Client: The target is bacterial S-adenosylmethionine decarboxylase proenzyme.

Target sequence: MKAIGTHLVVDAWESPAELLNDPECIRGALMDAVSVGGATLIDLCVHQFSPHGVTATATLAESHIALHTWPEHGYFAADLFFCGAGNPRKALEFLTQVLQAKQAKITTLTRGFEPMARPEDSSRWRPESQAVPAG

Starting binder: NPDNEVLTSAELFESYVRSQTREIAAERGLTGDAAAYDAIYARSERARRATIRRYSPEGRRRRRRRQ

Predicted complex (target, then binder):
């Protein structure tokens, strides 16, 4: 199966609170990360929460970047999904470094059109219409 | 888990600079030219460090004072 794109999920630790709680810093970092990653920015929404925290979403021709910060923990979570040309890893590395994270965990997800086999056991609710044969 | 990586800031920096260097070398038709690779790497490293400094809290304060 061919992957339809690269999806990176990121935990980043020990970033300065001053950067993480600055919506213009987050906006600029995302604009630059999109450029560095070779993607095309369509729209960028940045929202600052009270008393702390910034959520930002970048819609790309190639899918998206989403990010939320917890300045009080020096932490941010992000996901970068590029379904076309471009290099989301390069965008991610740029973003984590300009936000000054000391450590990051990167999880790479495969996305595709073909479903995978289900696990054998499922804790699903049973349909009520299941009849029991008479003995 | 091979799908998970935990990286320090130094490892992220080197990974980026190496990737940037390979891209630039390929764009210029210089793939496999060791001297060109080293020169591009050194320039990429300097540019990246300058960008990181510009985003630092100190770098941000300097820009505000100039305004």
């Amino acid at each position: 199966m061919k992957a339809i794109g690269t999806h990176l999920v990121v935990d980043a630790w020990e970033s300065p609170a001053e950067l993480l709680n600055d919506p213009e810093c987050i906006r600029g970092a995302l604009m630059d990360a999109v450029s560095v990653g070779g993607a095309t920015l369509i729209d960028l929404c940045v929202h600052q929460f009270s008393p702390h925290g910034v959520t930002a979403t970048a819609t790309l021709a190639e899918s998206h970047i989403a990010l939320h910060t917890w300045p009080e923990h020096g932490y941010f979570a992000a996901d970068l999904f590029f379904c076309g040309a471009g290099n989301p890893r390069k965008a991610l590395e740029f973003l984590t470094q300009v936000l000054q994270a000391k450590q990051a965990k990167i999880t790479t997800l495969t996305r595709g059109f073909e479903p995978m086999a289900r696990p054998e056991d499922s804790s699903r609710w049973r349909p009520e219409s299941q009849a029991v044969p008479a003995g | 888990n091979p799908d998970n990586e935990v990286l320090t800031s130094a490892e992220l920096f080197e990974s980026y600079v190496r990737s940037q260097t390979r891209e630039i070398a390929a764009e210029r038709g210089l793939t496999g030219d060791a001297a060109a690779y080293d020169a591009i790497y050194a320039r990429s490293e300097r540019a990246r460090r300058a960008t990181i400094r510009r985003y630092s809290p100190e770098g941000r304060r300097r820009r505000r004072r100039r305004q």

Consultant: The structures and effects described here are computed, not measured, and may not reflect real binding.

Client: The binder's S19, in its first helix, grazes the target's N87 and K90. Would the S19→T variant be predicted to bind weaker than the starting design, or stronger?

Consultant: Stronger, most likely. Threonine packs against K90, probably helped by its extra methyl, and the binder's Y16 and R48 gain contacts. This becomes the working design.

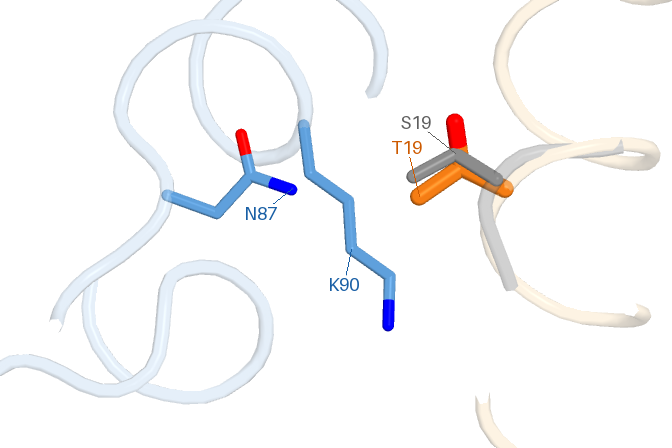
S19→T beside the target's N87 and K90, with the old side chain gray, the new one orange and target residues blue. Here and below, any dashes link polar atoms that lie close in one sampled model; a bond that most other predictions lack is treated as absent in the text.

Client: S9, in the same helix, hydrogen-bonds through its backbone to the target's Q97 and K102. Can I order S9→K without worrying about losing binding?

Consultant: Yes, predicted binding holds steady. The Q97 bond goes, but lysine keeps the backbone pairing and packing with K102, which may matter more. We keep serine.

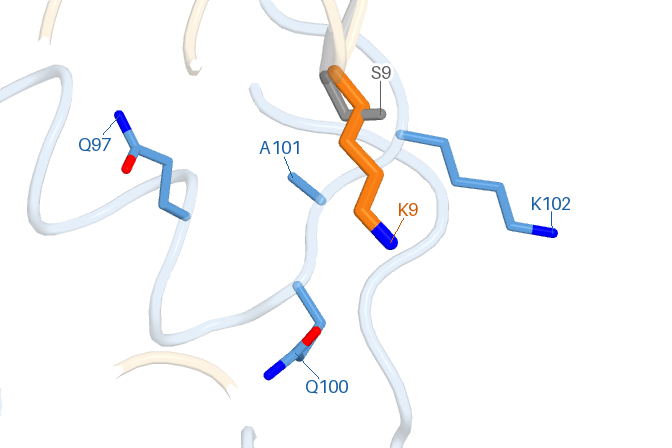
S9→K with the target's Q97 and K102.

Client: E5, in the binder's strand, forms a salt bridge with the target's R89 and pairs with the I106 backbone. Verdict on E5→R?

Consultant: Neutral, as modelled. Arginine loses both interactions, but the binder's D3 picks up a bridge to R89, possibly compensating. Glutamate stays.

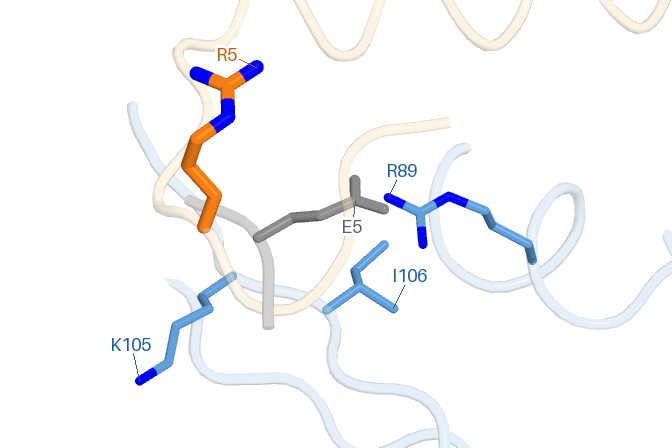
E5→R with the target's R89, K105 and I106.

Client: Next along the strand, V6 rests against the target's Q103 and K105. Is V6→T expected to bind weaker than the working design, or stronger?

Consultant: Probably neither. Threonine retains only the Q103 contact, and its similar branched shape may be enough. The working design is unchanged.

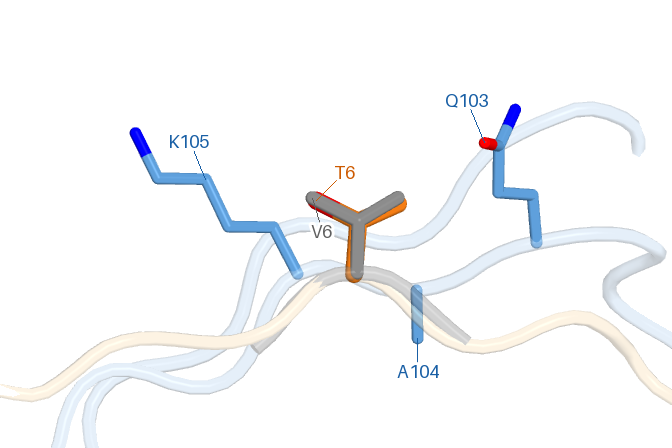
V6→T with the target's Q103 and K105.

Client: D3, in the binder's opening loop, makes a backbone hydrogen bond with the target's T108 backbone. Can I order D3→R without losing binding?

Consultant: Yes, binding is expected to hold. The bond survives the charge reversal, presumably because it needs no particular side chain. We retain aspartate.

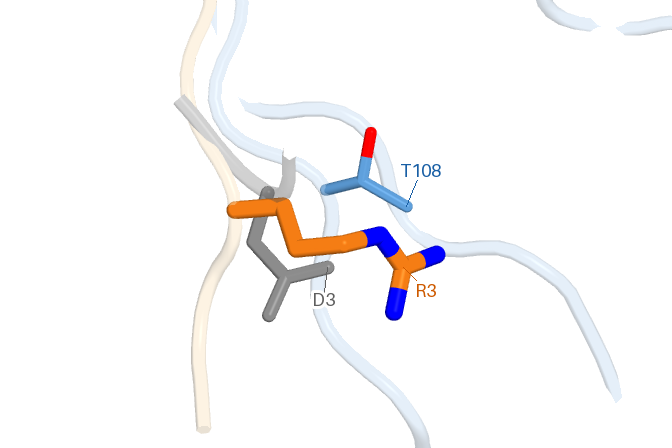
D3→R with the target's T108.

Client: A39, in the binder's second helix, has no steady target contact. Verdict on A39→E?

Consultant: Neutral in the prediction. Glutamate finds no partner on the target either, so we leave alanine.

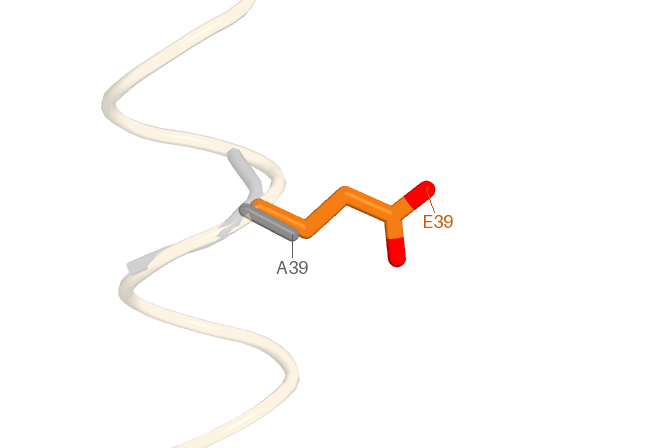
A39→E, with no target residue near enough to draw.

Client: Y55, in that helix, packs against the target's G28, A29 and V98, and hydrogen-bonds to D32 and the G28 backbone. Would Y55→Q weaken or strengthen predicted binding?

Consultant: Probably neither; it is roughly equal. Glutamine only brushes V98 and Q100. New packing by the binder's Y16 against the target's V36 and Q97 might offset the loss, though that is uncertain. Tyrosine stays.

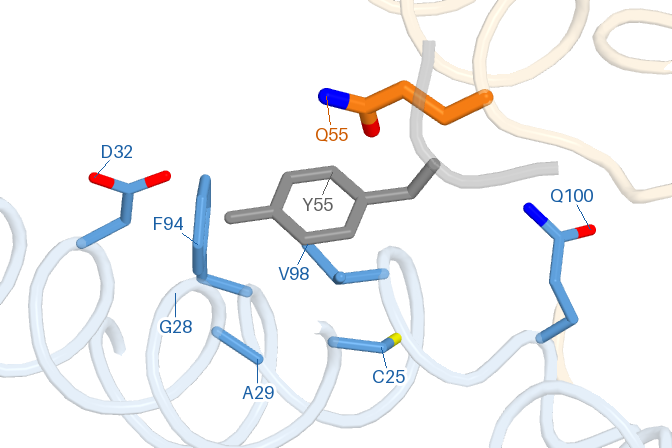
Y55→Q with the target's G28, A29, D32, V98 and Q100.

Client: Back to the binder's D3 and its backbone bond with the target's T108. Can I order D3→E without losing binding?

Consultant: Yes, modelled binding is level. Glutamate preserves the bond just as arginine does, again suggesting the backbone is what counts. We keep D3.

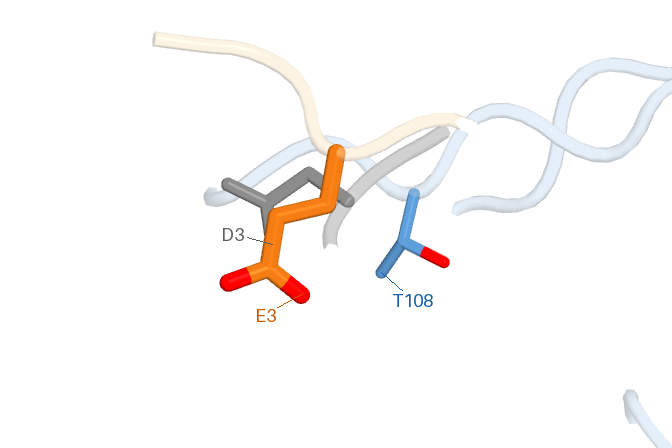
D3→E with the target's T108.

Client: Y16, in the first helix, lies against the target's K90, E93 and F94, and its backbone hydrogen-bonds to E93. Verdict on Y16→K?

Consultant: Strongly detrimental, by prediction. Lysine gains a salt bridge to E93 but loses K90 and F94, while the binder's S15 and T19 also lose contacts. A flexible, charged chain probably cannot replace a broad ring on this helical surface. Y16 remains.

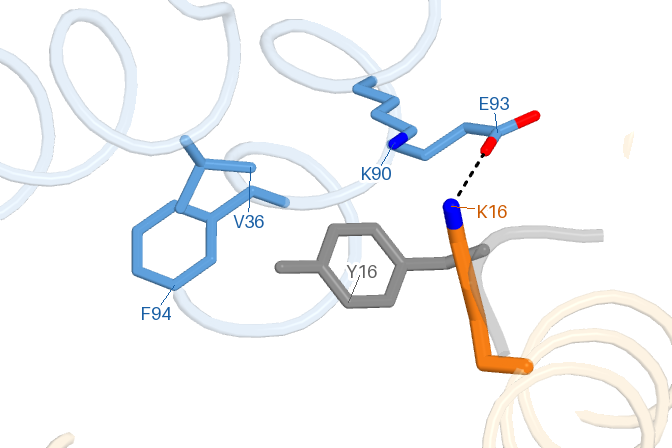
Y16→K with the target's K90, E93 and F94.

Client: E23, further along that helix, packs against the target's K90 and forms a salt bridge with it. Is E23→T predicted to bind weaker or stronger?

Consultant: Much weaker, most likely. Threonine makes no lasting target contact, and the binder's T19 loses K90 too. It seems to lack both the reach and the charge to hold that lysine, so glutamate stays.

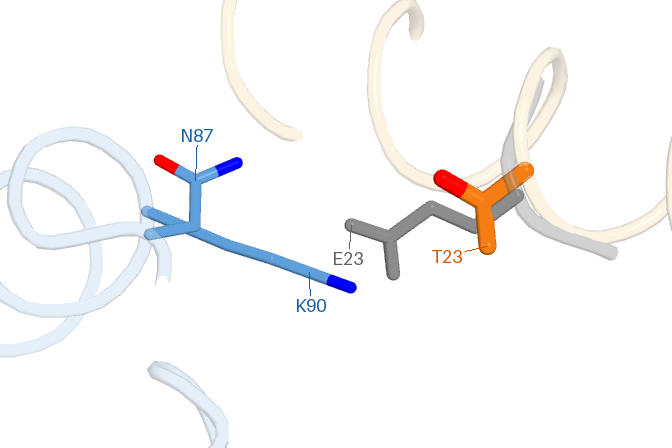
E23→T with the target's N87 and K90.

Client: L12, also in the first helix, leans on the target's Q97. Can I order L12→I without losing binding?

Consultant: Yes, predicted binding improves. Isoleucine touches both E93 and Q97, one helical turn apart, so its earlier branch may fit between them better. The working design now carries T19 and I12.

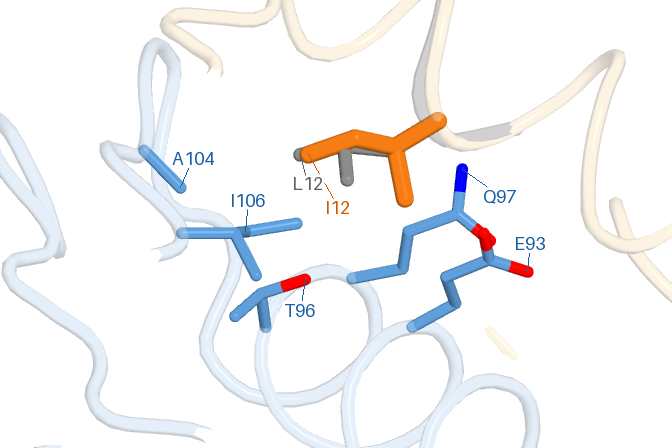
L12→I with the target's E93 and Q97.

Client: N1, at the binder's tip, has no stable contact with the target. Verdict on N1→P?

Consultant: Neutral, as computed. Proline makes none either, and is not carried forward.

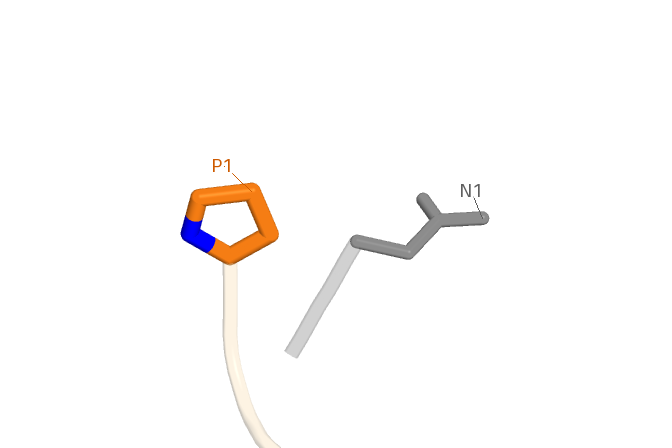
N1→P, with no target residue close enough to show.

Client: The binder's Y55 now packs against the target's A29 and V98, still bonding to G28 and D32. Would Y55→A be expected to bind weaker or stronger?

Consultant: Far weaker, in the prediction. Alanine keeps only V98. Glutamine also gives up the ring's contacts yet is tolerated, so those losses alone don't explain this. Some side-chain bulk may be needed, or the compensating packing seen with glutamine. We keep tyrosine.

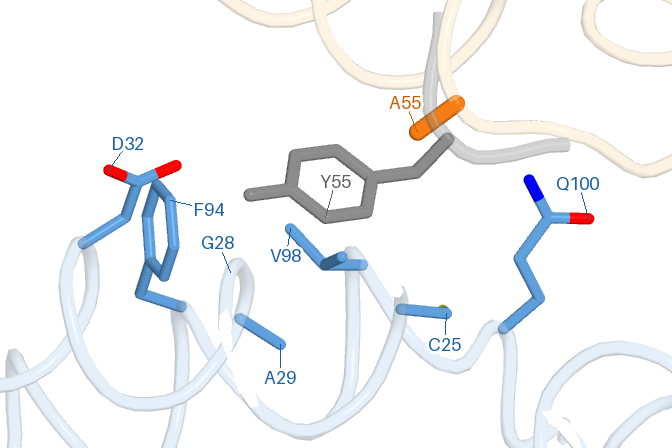
Y55→A with the target's G28, A29, D32 and V98.

Client: I52, in the second helix, packs against the target's Q97 and hydrogen-bonds through its backbone to Q100. Can I order I52→V without losing binding?

Consultant: Yes, binding is predicted to stay about the same. Valine keeps both interactions, so the extra carbon appears dispensable. The working design retains isoleucine.

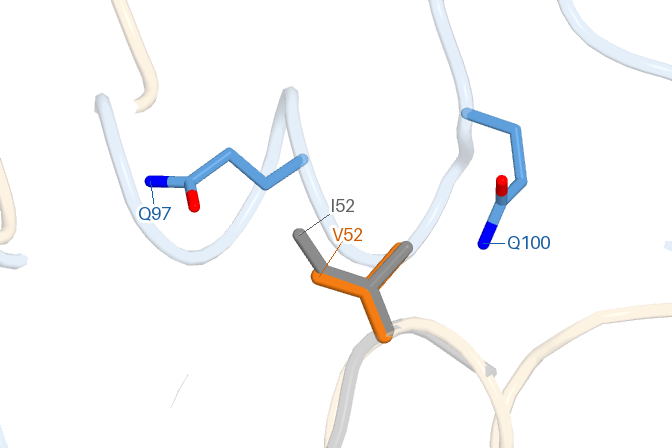
I52→V with the target's Q97 and Q100.

Client: L7, in the binder's strand, pairs backbone to backbone with the target's A104. Verdict on L7→P?

Consultant: Very detrimental, as modelled. Proline touches I106, but the A104 bond disappears and the binder's N4 and V6 lose packing. Proline has no backbone NH to donate and probably distorts the strand pairing. Leucine stays.

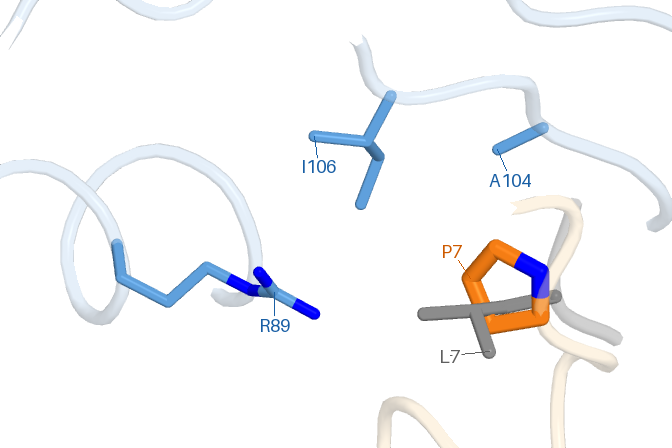
L7→P with the target's A104 and I106.

Client: Starting again from L7 and its bond with the target's A104, is L7→M predicted to bind weaker or stronger?

Consultant: Probably neither. Methionine keeps the bond, supporting the idea that this position mainly needs an ordinary backbone. We stay with leucine.

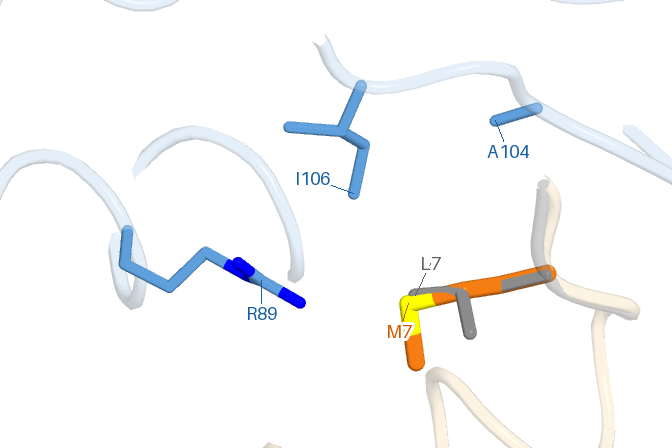
L7→M with the target's A104 and I106.

Client: R48, in the second helix, packs against the target's F94 and Q97. Can I order R48→L without losing binding?

Consultant: Yes, binding is expected to improve. Leucine itself only skims Q97, but the binder's I52 gains packing with the target's Q100, and Y55 adds contact with C25 and a hydrogen bond to the A29 backbone. Removing the long arginine may let this helix settle more snugly. L48 joins the working design.

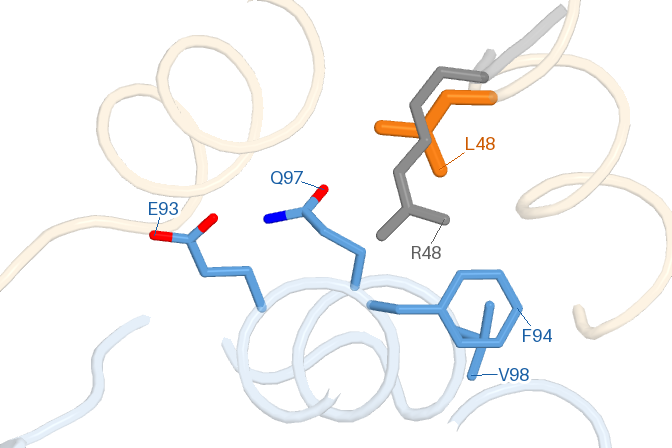
R48→L with the target's F94 and Q97.

Client: Q20, in the first helix, packs against the target's K90 and hydrogen-bonds to it. Verdict on Q20→A?

Consultant: Neutral, according to the prediction. Alanine hardly reaches K90, but the binder's Y16, T19 and E23 may hold it well enough. Glutamine stays.

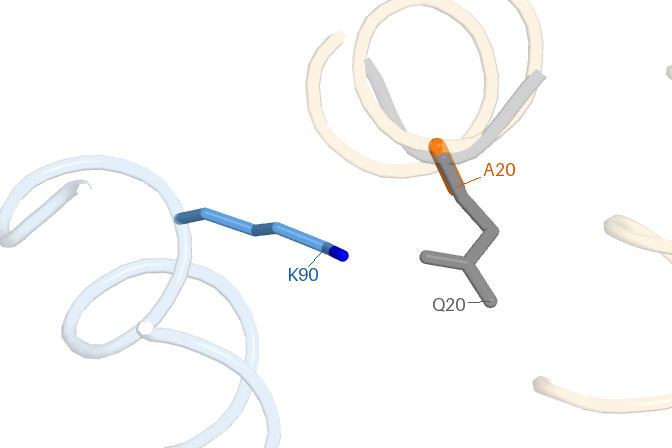
Q20→A with the target's K90.

Client: Which design comes out best overall?

Consultant: The one with S19→T + L12→I + R48→L. It is predicted to bind far better than the start, with a confidently modelled interface.

Final sequence: NPDNEVLTSAEIFESYVRTQTREIAAERGLTGDAAAYDAIYARSERALRATIRRYSPEGRRRRRRRQ

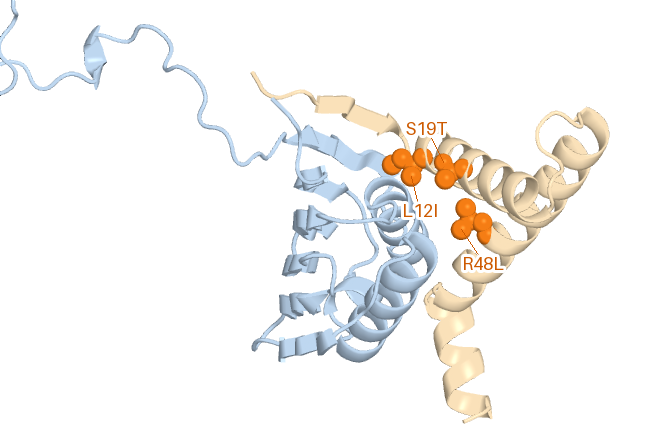
The final complex, with the target pale blue, the binder pale orange and the mutated side chains as orange spheres.

Client: What does this target want from a binder?

Consultant: The predictions favor a strand that pairs with the target's A104 and I106, flanked by backbone bonds to K102 and T108. Side chains are fairly forgiving here: binder positions 3, 5, 6, 7 and 9 all accept substitutions.

Along the target's helix from K90 to Q97, they favor an aromatic ring at binder position 16, a long acidic side chain at 23 to meet K90, and the branched isoleucine and threonine at 12 and 19. The hydrogen bond from position 20 seems optional.

In the binder's second helix, they favor leucine over arginine at 48, isoleucine or valine at 52, and some bulk at 55, where tyrosine spans the target's C25, A29, D32 and V98. Arginines in the binder's third helix pair with the target's E18 and D22, though no mutation tests their value.

The mutations to avoid, on these predictions, are proline at 7, lysine at 16, threonine at 23 and alanine at 55. Each removes an anchoring contact, and at 16 even a new salt bridge does not make up for it.